Mutation review of a nanobody designed against a DUF6641 family protein

The starting design was a 116-residue nanobody (VHH), modelled against a DUF6641 family protein from Terasakiella, possibly just one domain of it.

Target sequence: MMMTYLEKLKLEKEQKMNNQSPFERAKTKLLVNLDKQLKAAEAMVKGEKHLVERFAFVKADDGSKVKTLVKRPVRKWYWRDATGLVRFAVRVRNKRLELAAGKTDIVVGDDKELPAAIGVVMDAVKAGELDEPIRLTV

Starting design: EVQLVESGGGQVETGGSLRLSCQASGSVSSIRAIAWFRQRPGKEREFVATITIRGGRATYGSSVKGRFTISRDNAKSTVYLQMNSLKPEDTAVYYCYAVNFLSDSWGQGTQVTVSS

Computed backbone of the complex, before any changes:
Amino acid sequence: MMMTYLEKLKLEKEQKMNNQSPFERAKTKLLVNLDKQLKAAEAMVKGEKHLVERFAFVKADDGSKVKTLVKRPVRKWYWRDATGLVRFAVRVRNKRLELAAGKTDIVVGDDKELPAAIGVVMDAVKAGELDEPIRLTV
Amino acid sequence: EVQLVESGGGQVETGGSLRLSCQASGSVSSIRAIAWFRQRPGKEREFVATITIRGGRATYGSSVKGRFTISRDNAKSTVYLQMNSLKPEDTAVYYCYAVNFLSDSWGQGTQVTVSS
């Protein structure tokens, strides 16, 4: 018996990993997607394109389709409205998230201010300010 | 909080010109864009023009494009609307509007009357 050595250690029940609720998974995915939007917005302000890598099937010279790593733009959550102002809408499951009663859109203004506005949204998510509307999506 | 004061309204004949001013005070550093809207008699407010403060990008409603020019003077916290070739249908109360991240601010309005 080797109980003397184990007694020098703090023993606990098995910790179950990856025990996130549907809400916690949705919140994590939203933050990942917001970061993609932030990087796209930062590139836009610099006059650059932001591409993300994904696999796609591309036709080879012999006619077969080969799984190839390609670069594609992210689907943007921002646009310019009819008054010329940039708008941003947070999306969960391809739907605009209601940020306040009856309100889905953030009026950002100039495109140079979009990265900062996305940053504020990310901070709001981290602070739990969007937890209620996120819960309503699950 | 942001306060907006319009000036420069008045009466002018068809084909004439007026220059409106919108002076901002208070938390002016929070303003992202200044816009002009107007409300014609019996109509809802309609978009006239906007200018972004940081980038200086101007956008115009289709009914005023080519006749009106929006500009800014950031040092004076003032936005101008130069209205040329005025028509009777331009008769309206003109409102200045400030876009902040979390709030809206409207001016009191200034009357523009274009006579035949």
């Amino acid at each position: 018996m080797m109980m003397t050595y184990l007694e020098k250690l703090k023993l606990e029940k098995e910790q179950k990993m990856n025990n996130q609720s549907p809400f916690e998974r949705a919140k994590t995915k939203l933050l990942v997607n917001l970061d993609k939007q932030l990087k796209a917005a930062e590139a836009m302000v610099k006059g650059e394109k932001h591409l993300v890598e994904r696999f796609a099937f591309v036709k080879a010279d012999d006619g077969s389709k080969v799984k190839t790593l390609v670069k594609r733009p992210v689907r943007k959550w921002y646009w310019r409205d009819a008054t010329g102002l940039v708008r941003f809408a947070v999306r969960v499951r391809n739907k605009r998230l209601e940020l306040a009663a009856g309100k889905t859109d953030i009026v950002v203004g100039d495109d140079k201010e979009l990265p900062a506005a996305i940053g504020v949204v990310m901070d709001a998510v981290k602070a739990g300010e969007l937890d209620e509307p996120i819960r309503l999506t699950v | 909080e942001v306060q907006l004061v319009e000036s420069g309204g008045g009466q002018v004949e068809t084909g004439g010109s007026l220059r409106l001013s919108c002076q901002a005070s208070g938390s002016v550093s929070s303003i992202r864009a200044i816009a002009w809207f107007r409300q014609r008699p019996g109509k809802e407010r309609e978009f006239v023009a906007t200018i972004t403060i940081r980038g200086g990008r101007a956008t115009y409603g289709s009914s005023v494009k080519g006749r009106f020019t929006i500009s800014r003077d950031n040092a004076k916290s003032t936005v101008y609307l130069q209205m040329n070739s005025l028509k009777p249908e331009d008769t309206a109360v003109y409102y200045c509007y400030a876009v902040n991240f979390l709030s809206d601010s409207w001016g009191q309005g200034t009357q523009v009357t274009v006579s035949s």

Residues are numbered sequentially along each chain, with no antibody numbering scheme. All structures and effects described here came from computation, and none from experiment.

The nanobody sat across strands, loops and a helix of the target. In CDR1, R32 formed a salt bridge with the target's E113. In CDR2, T52 and the backbone of G55 hydrogen-bonded to the target's D110, R54 lay against its K112, and R57 lay against its R80 despite their like charges. The binder's F47, T50 and T59 covered the target's T83, G84 and L85. In CDR3, V99 rested on the target's V107, and F101 on its I106 and A117. Each round made one mutation in the working design, meaning the best design up to that point.

The first round put A33H into CDR1, which likely made a far poorer binder than the starting design. The alanine had only grazed the target's L85, and with histidine there the complex could not be modelled with confidence. A larger, polar ring may have been a bad fit beside that leucine, though there was no reliable structure to confirm it.

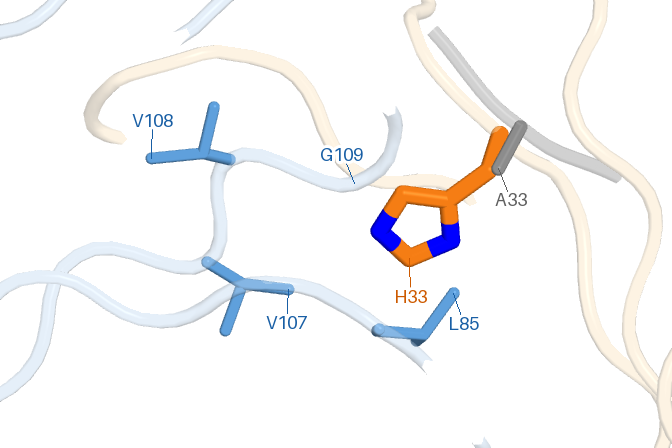
A33H near the target's L85, V107, V108 and G109, with the old side chain in gray, the new one in orange and target residues in blue. Here and below, any dashes link polar atoms that lie close in one sampled model; only those that persist from model to model count as bonds in the text.

Next came I34M, also in CDR1, and there was reason to expect that it made binding much stronger. Neither isoleucine nor methionine kept a contact with the target. The gains came elsewhere: the binder's T52 settled against the target's G109, L102 reached the target's L99, and F101 formed a backbone-to-backbone hydrogen bond with the target's V107. Position 34 usually points into a nanobody's core, so the more flexible methionine may have let the loops seat differently. I34M was carried forward into the working design.

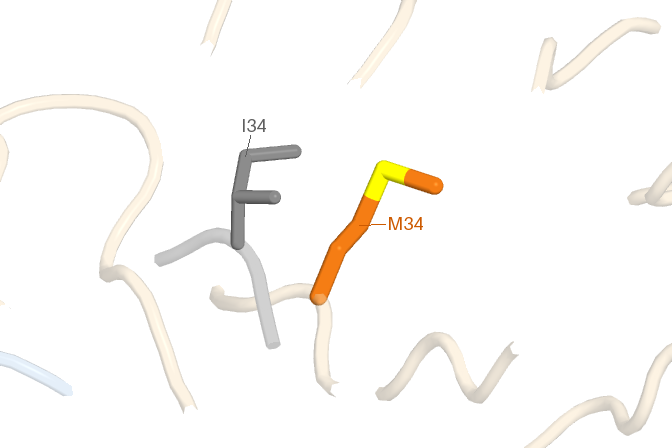
I34M, with no target residue close enough to be drawn.

With R57W in CDR2, the binder was predicted to underperform the working design by a wide margin. The arginine had sat close to the target's R80, so removing its positive charge might have been expected to relieve a repulsion. Yet the tryptophan variant had no dependable placement on the target. A rigid, bulky ring may have been harder to accommodate than a flexible chain.

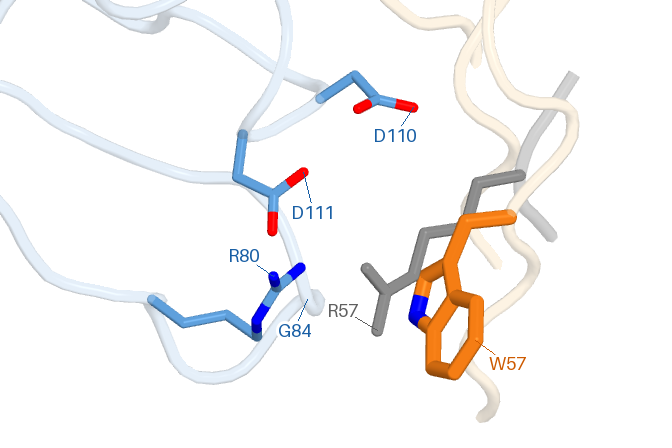
R57W with the target's R80, G84, D110 and D111.

N100T, in CDR3, likely gave a poorer binder than the working design. The asparagine had just brushed the target's V107, and threonine made no lasting contact. The binder's T52 left the target's G109, and L102 lost a backbone hydrogen bond to the target's K103. Threonine branches right next to the backbone, which may have disturbed the shape of the loop.

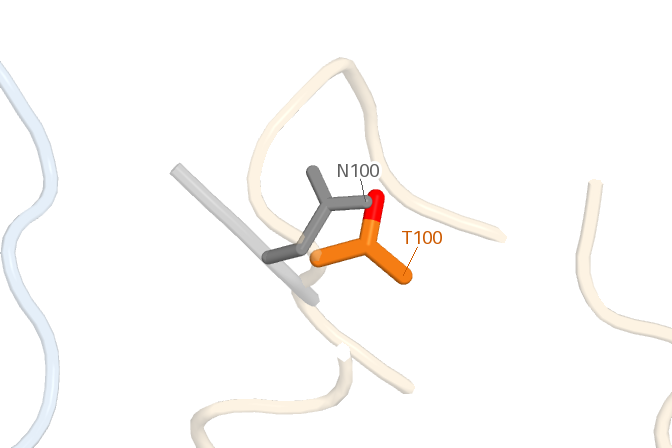
N100T, with the old binder laid onto the new pose and no target residue near enough to show.

At the neighbouring position, F101I was expected to weaken binding. Phenylalanine had lain against the target's I106 and A117 while its backbone paired with V107, whereas isoleucine kept only a glancing touch on V107. The binder's L102 also lost its hold on the target's L99 and K103, and T52 came off G109. Being hydrophobic was apparently not enough here, and the flat ring may have been what seated the loop.

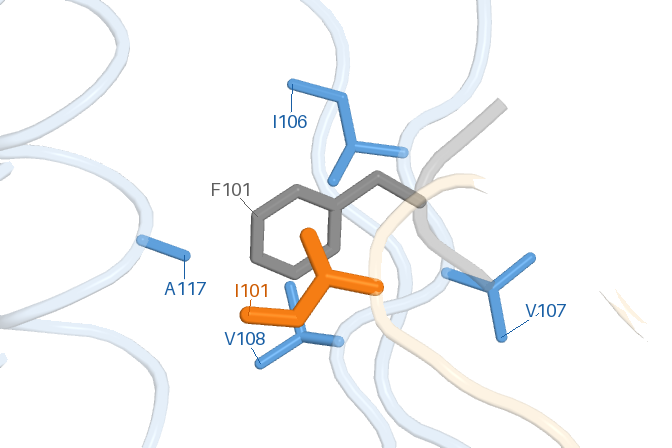
F101I with the target's I106, V107, V108 and A117.

With A33M in place, the binder appeared, in the prediction, to fall far short of the working design. By now the alanine was resting firmly against the target's L85, and methionine left the complex without a trustworthy arrangement. Methionine would suit a leucine neighbour chemically, so its extra length was a plausible problem.

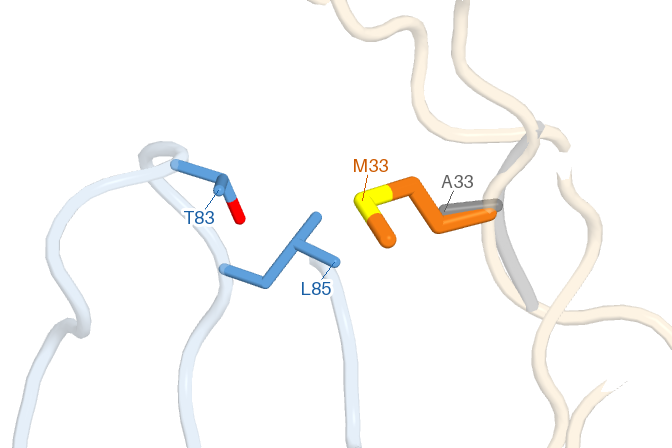
A33M beside the target's T83 and L85, with the variant laid onto the earlier design's pose.

A33S, at the same position, likely made a much poorer binder than the working design. Again, the alanine's contact with the target's L85 gave way to a complex that could not be placed reliably. Serine adds only a hydroxyl, so bulk could not be the whole story. The spot seemed to call for a side chain that was both small and nonpolar.

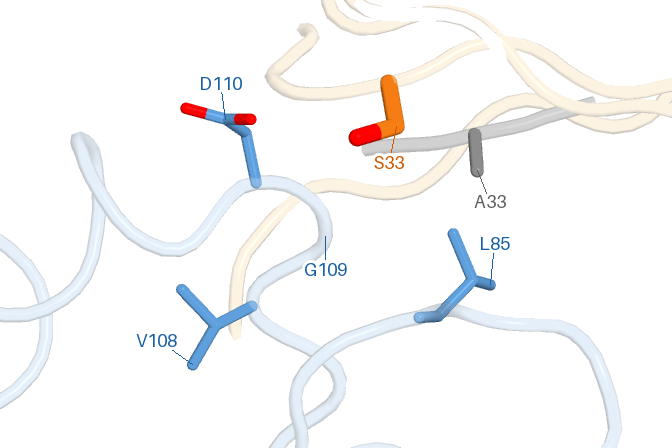
A33S with the target's L85, V108, G109 and D110.

For A33Y, there was reason to expect far weaker binding. Tyrosine put a large ring with a polar tip where a methyl group had met the target's L85, and no credible binding mode emerged. Together with histidine, methionine and serine, it suggested a close fit with little tolerance for added size or polarity.

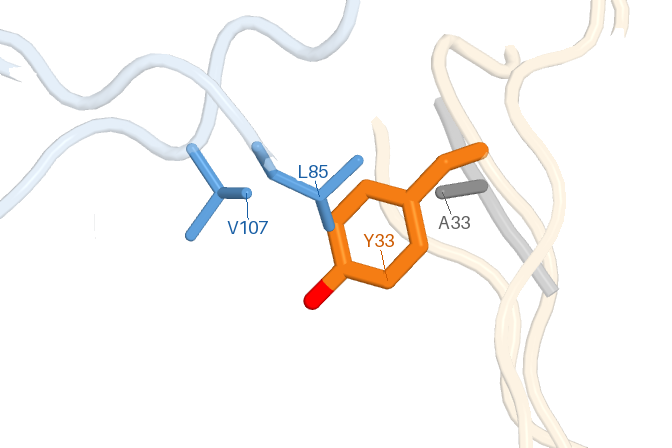
A33Y with the target's L85 and V107.

Carrying G56H in CDR2, the binder was predicted to underperform the working design. The glycine had lightly touched the target's D110, and histidine found no stable partner. The binder's A33 slipped off the target's L85, T52 left G109, and F101 lost its backbone bond to V107. Glycine permits turns that other residues make only with strain, so the loop may have depended on it.

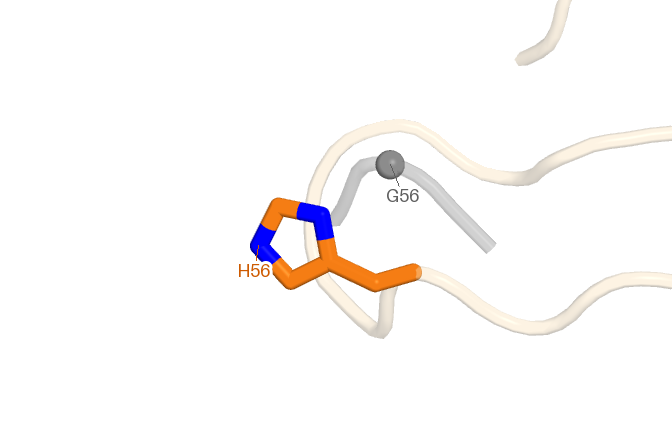
G56H, with no target residue within drawing distance.

L102E, in CDR3, likely produced a far poorer binder than the working design. Leucine had nestled against the target's L99 and I106, with its backbone bonded to K103, and glutamate kept none of this. The binder's V99, T52 and R54 also lost contact with the target's V107, G109 and E113, respectively. A charged carboxylate was probably ill suited to this hydrophobic patch.

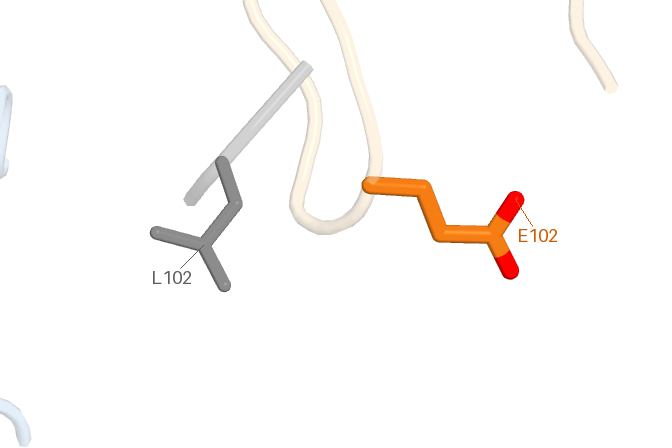
L102E, shown with the old binder laid onto the new pose and no target residue close enough to draw.

F101H was expected to make binding neither stronger nor weaker. Histidine kept phenylalanine's contact with the target's I106 and the backbone pairing with V107. It gave up A117 but added a hydrogen bond to the backbone of V107, while the binder's R57 gained one to the backbone of the target's G84. This supported the idea that a flat ring mattered here. With no clear gain, the working design kept F101.

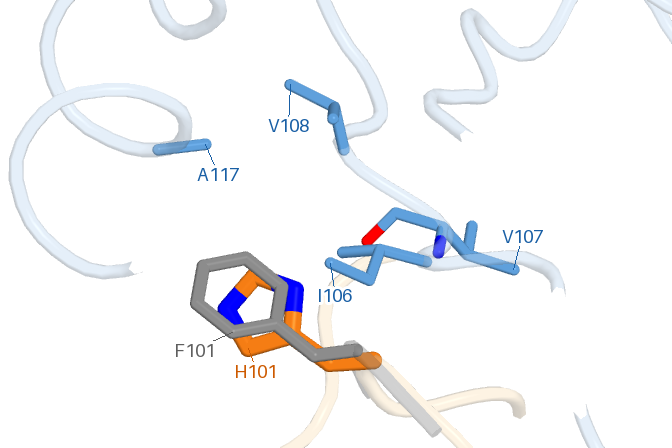
F101H with the target's I106, V107, V108 and A117.

With R54L in CDR2, the modelled binder underperformed the working design. Leucine lay against the target's E113, just as arginine had in the working design, but the binder's T52 lost the target's G109 and F101 lost its backbone bond to V107. A short aliphatic side chain offers little to a glutamate, though the local contacts did not explain these more distant losses.

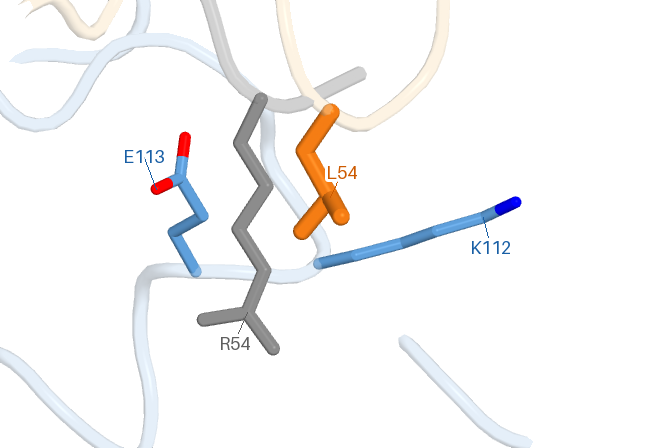
R54L with the target's K112 and E113.

F101L likely made a poorer binder than the working design. Leucine held none of phenylalanine's contacts with the target's I106, A117 and V107. As with isoleucine, the binder's L102 came away from the target's L99 and K103, and T52 from G109. Both aliphatic replacements had now fared worse than the more polar histidine, pointing to ring shape over hydrophobicity alone.

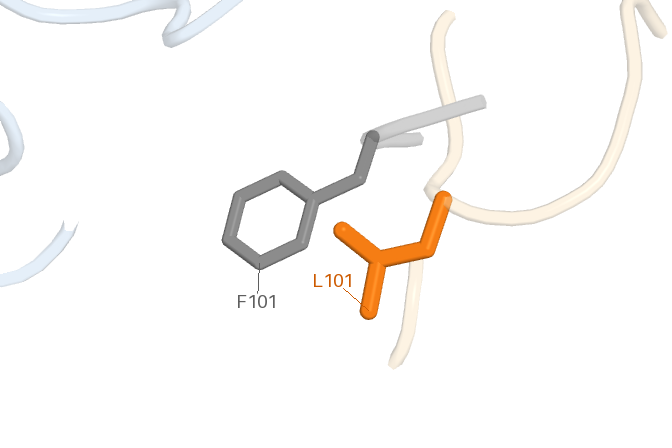
F101L, with the old binder laid onto the new pose and no target residue in range.

There was reason to expect that N100F left binding about as strong as before. Phenylalanine skimmed the target's V107 much as asparagine had, and nothing shifted elsewhere. The position evidently had room for a large side chain without benefiting from it, which fitted the idea that threonine's branching had been its drawback. The working design kept N100.

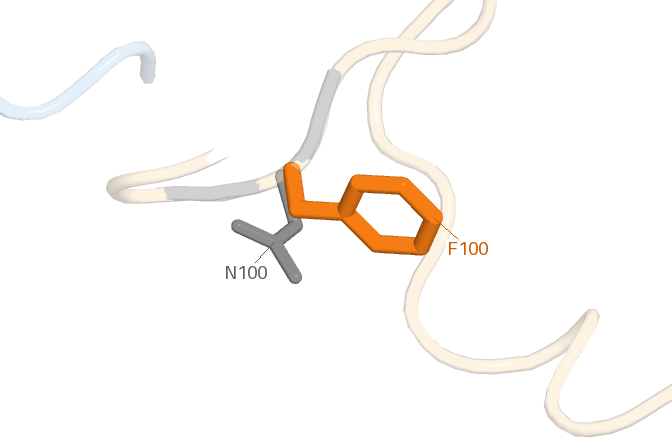
N100F, with no target residue near enough to appear.

With G56R in place, the binder was computed to fall behind the working design. Arginine lost glycine's slight contact with the target's D110 and did not pair with that acidic side chain. The binder's R54 gained a salt bridge to the target's E113 and F101 reached V108, but T52 left G109 and L102 left L99. As with histidine, losing glycine's flexibility may have been the cost.

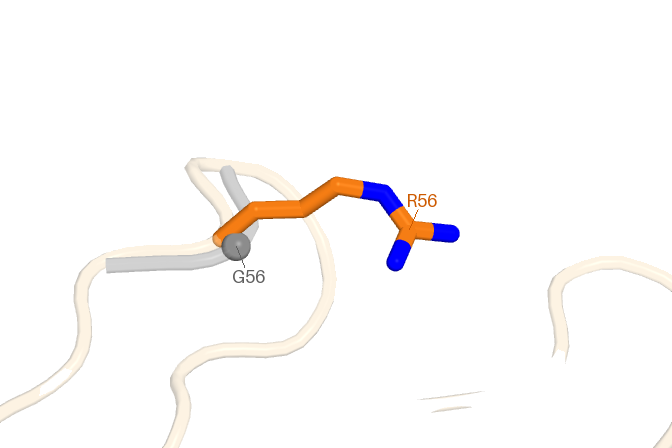
G56R, with the old binder laid onto the new pose and no target residue close enough to show.

L102V likely gave a poorer binder than the working design. Valine did not maintain leucine's contacts with the target's L99, I106 and K103. The binder's F101 lost the target's A117 and its backbone bond to V107, and T52 lost G109. The predicted penalty was smaller than for glutamate, suggesting that the patch needed both a nonpolar side chain and enough reach.

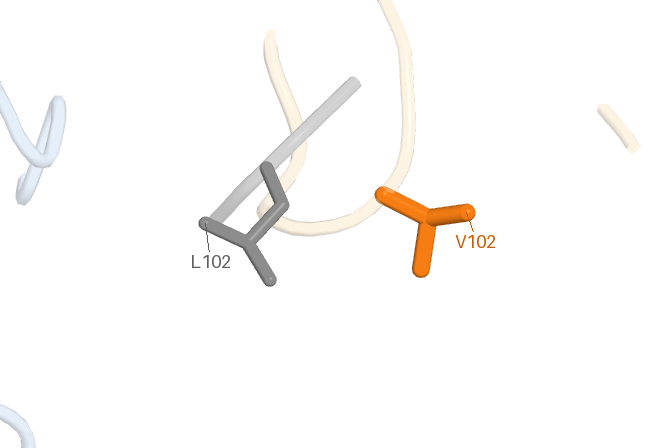
L102V, shown with the old binder laid onto the new pose and no target residue within range.

For V99A, in CDR3, there was reason to expect stronger binding. Alanine still rested on the target's V107, as valine had. The binder's R32 now also lay against V107, R54 formed a salt bridge with the target's E113, and F101 extended to V121 in the target's helix, although L102 lost its backbone bond to K103. Trimming the side chain may have let the surrounding loops settle closer. V99A joined I34M in the working design.

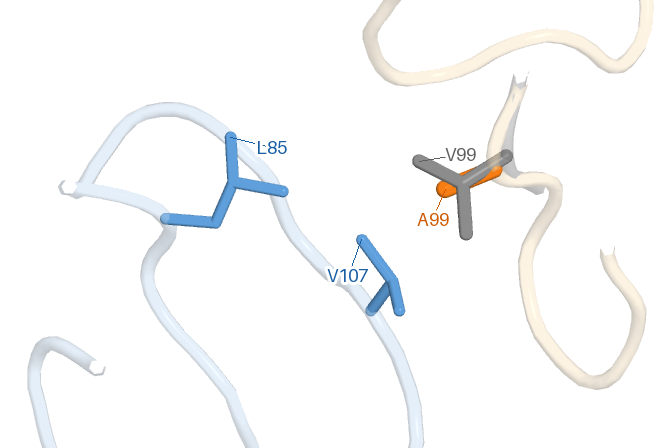
V99A with the target's L85 and V107.

With R54F added, the binder was predicted to roughly match this updated working design. Phenylalanine gave up arginine's salt bridge with the target's E113 but spread across D110, K112 and E113. Its broader contact may have made up for the missing charge, in a way the smaller leucine could not in the earlier design. R54 was retained.

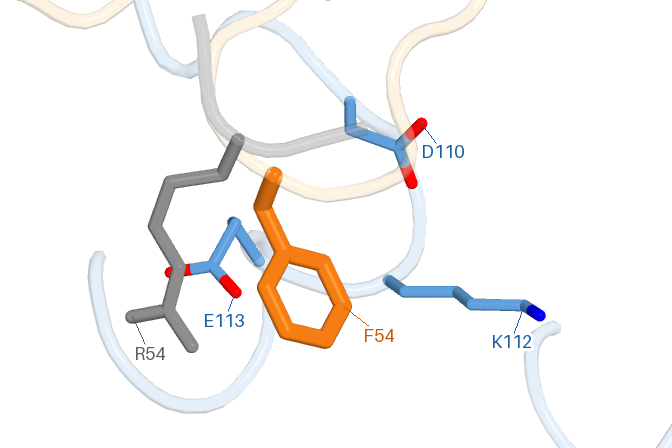
R54F with the target's D110, K112 and E113.

The best design overall was I34M/V99A. It was predicted to bind far better than the starting design, although its modelled interface was only moderately confident.

Final design: EVQLVESGGGQVETGGSLRLSCQASGSVSSIRAMAWFRQRPGKEREFVATITIRGGRATYGSSVKGRFTISRDNAKSTVYLQMNSLKPEDTAVYYCYAANFLSDSWGQGTQVTVSS

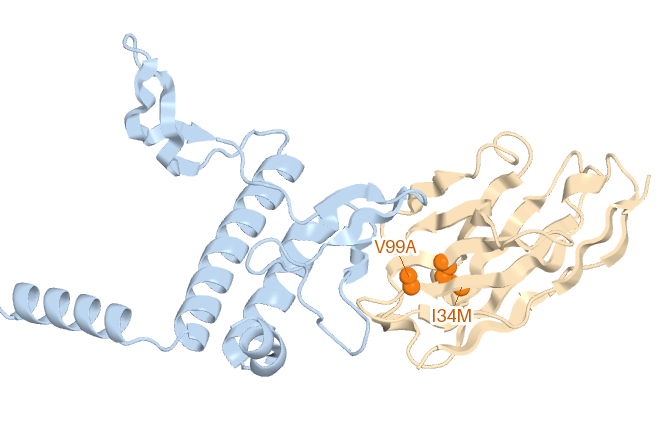
The whole final complex, with the target in pale blue, the binder in pale orange and the side chains changed by I34M/V99A as orange spheres.

Against this target, the predictions favored a binder that gripped the strand running from I106 to G109 and the hydrophobic surface beside it. That took a flat ring at binder position 101, where phenylalanine covered the target's I106, A117, V120 and V121 and paired its backbone with V107, and where histidine had done about as well. It also took leucine at 102, against the target's L99 and I106. Alanine was favored at 33, against the target's L85, and at 99, against its V107. Methionine at 34 helped without touching the target.

Around that centre, the binder's R32 and R54 formed salt bridges with the target's E113, though phenylalanine could stand in at 54. The binder's T52 and G55 hydrogen-bonded to the target's D110, and F47, T50 and T59 covered its T83 to L85. Apart from R54, none of these was mutated, so their importance was inferred from contacts alone. The predictions favored keeping glycine at binder position 56 and arginine at 57, even beside the target's R80. They argued against added bulk or polarity at 33, leucine at 54, tryptophan at 57, threonine at 100, branched aliphatic side chains at 101, and an acidic or shorter side chain at 102.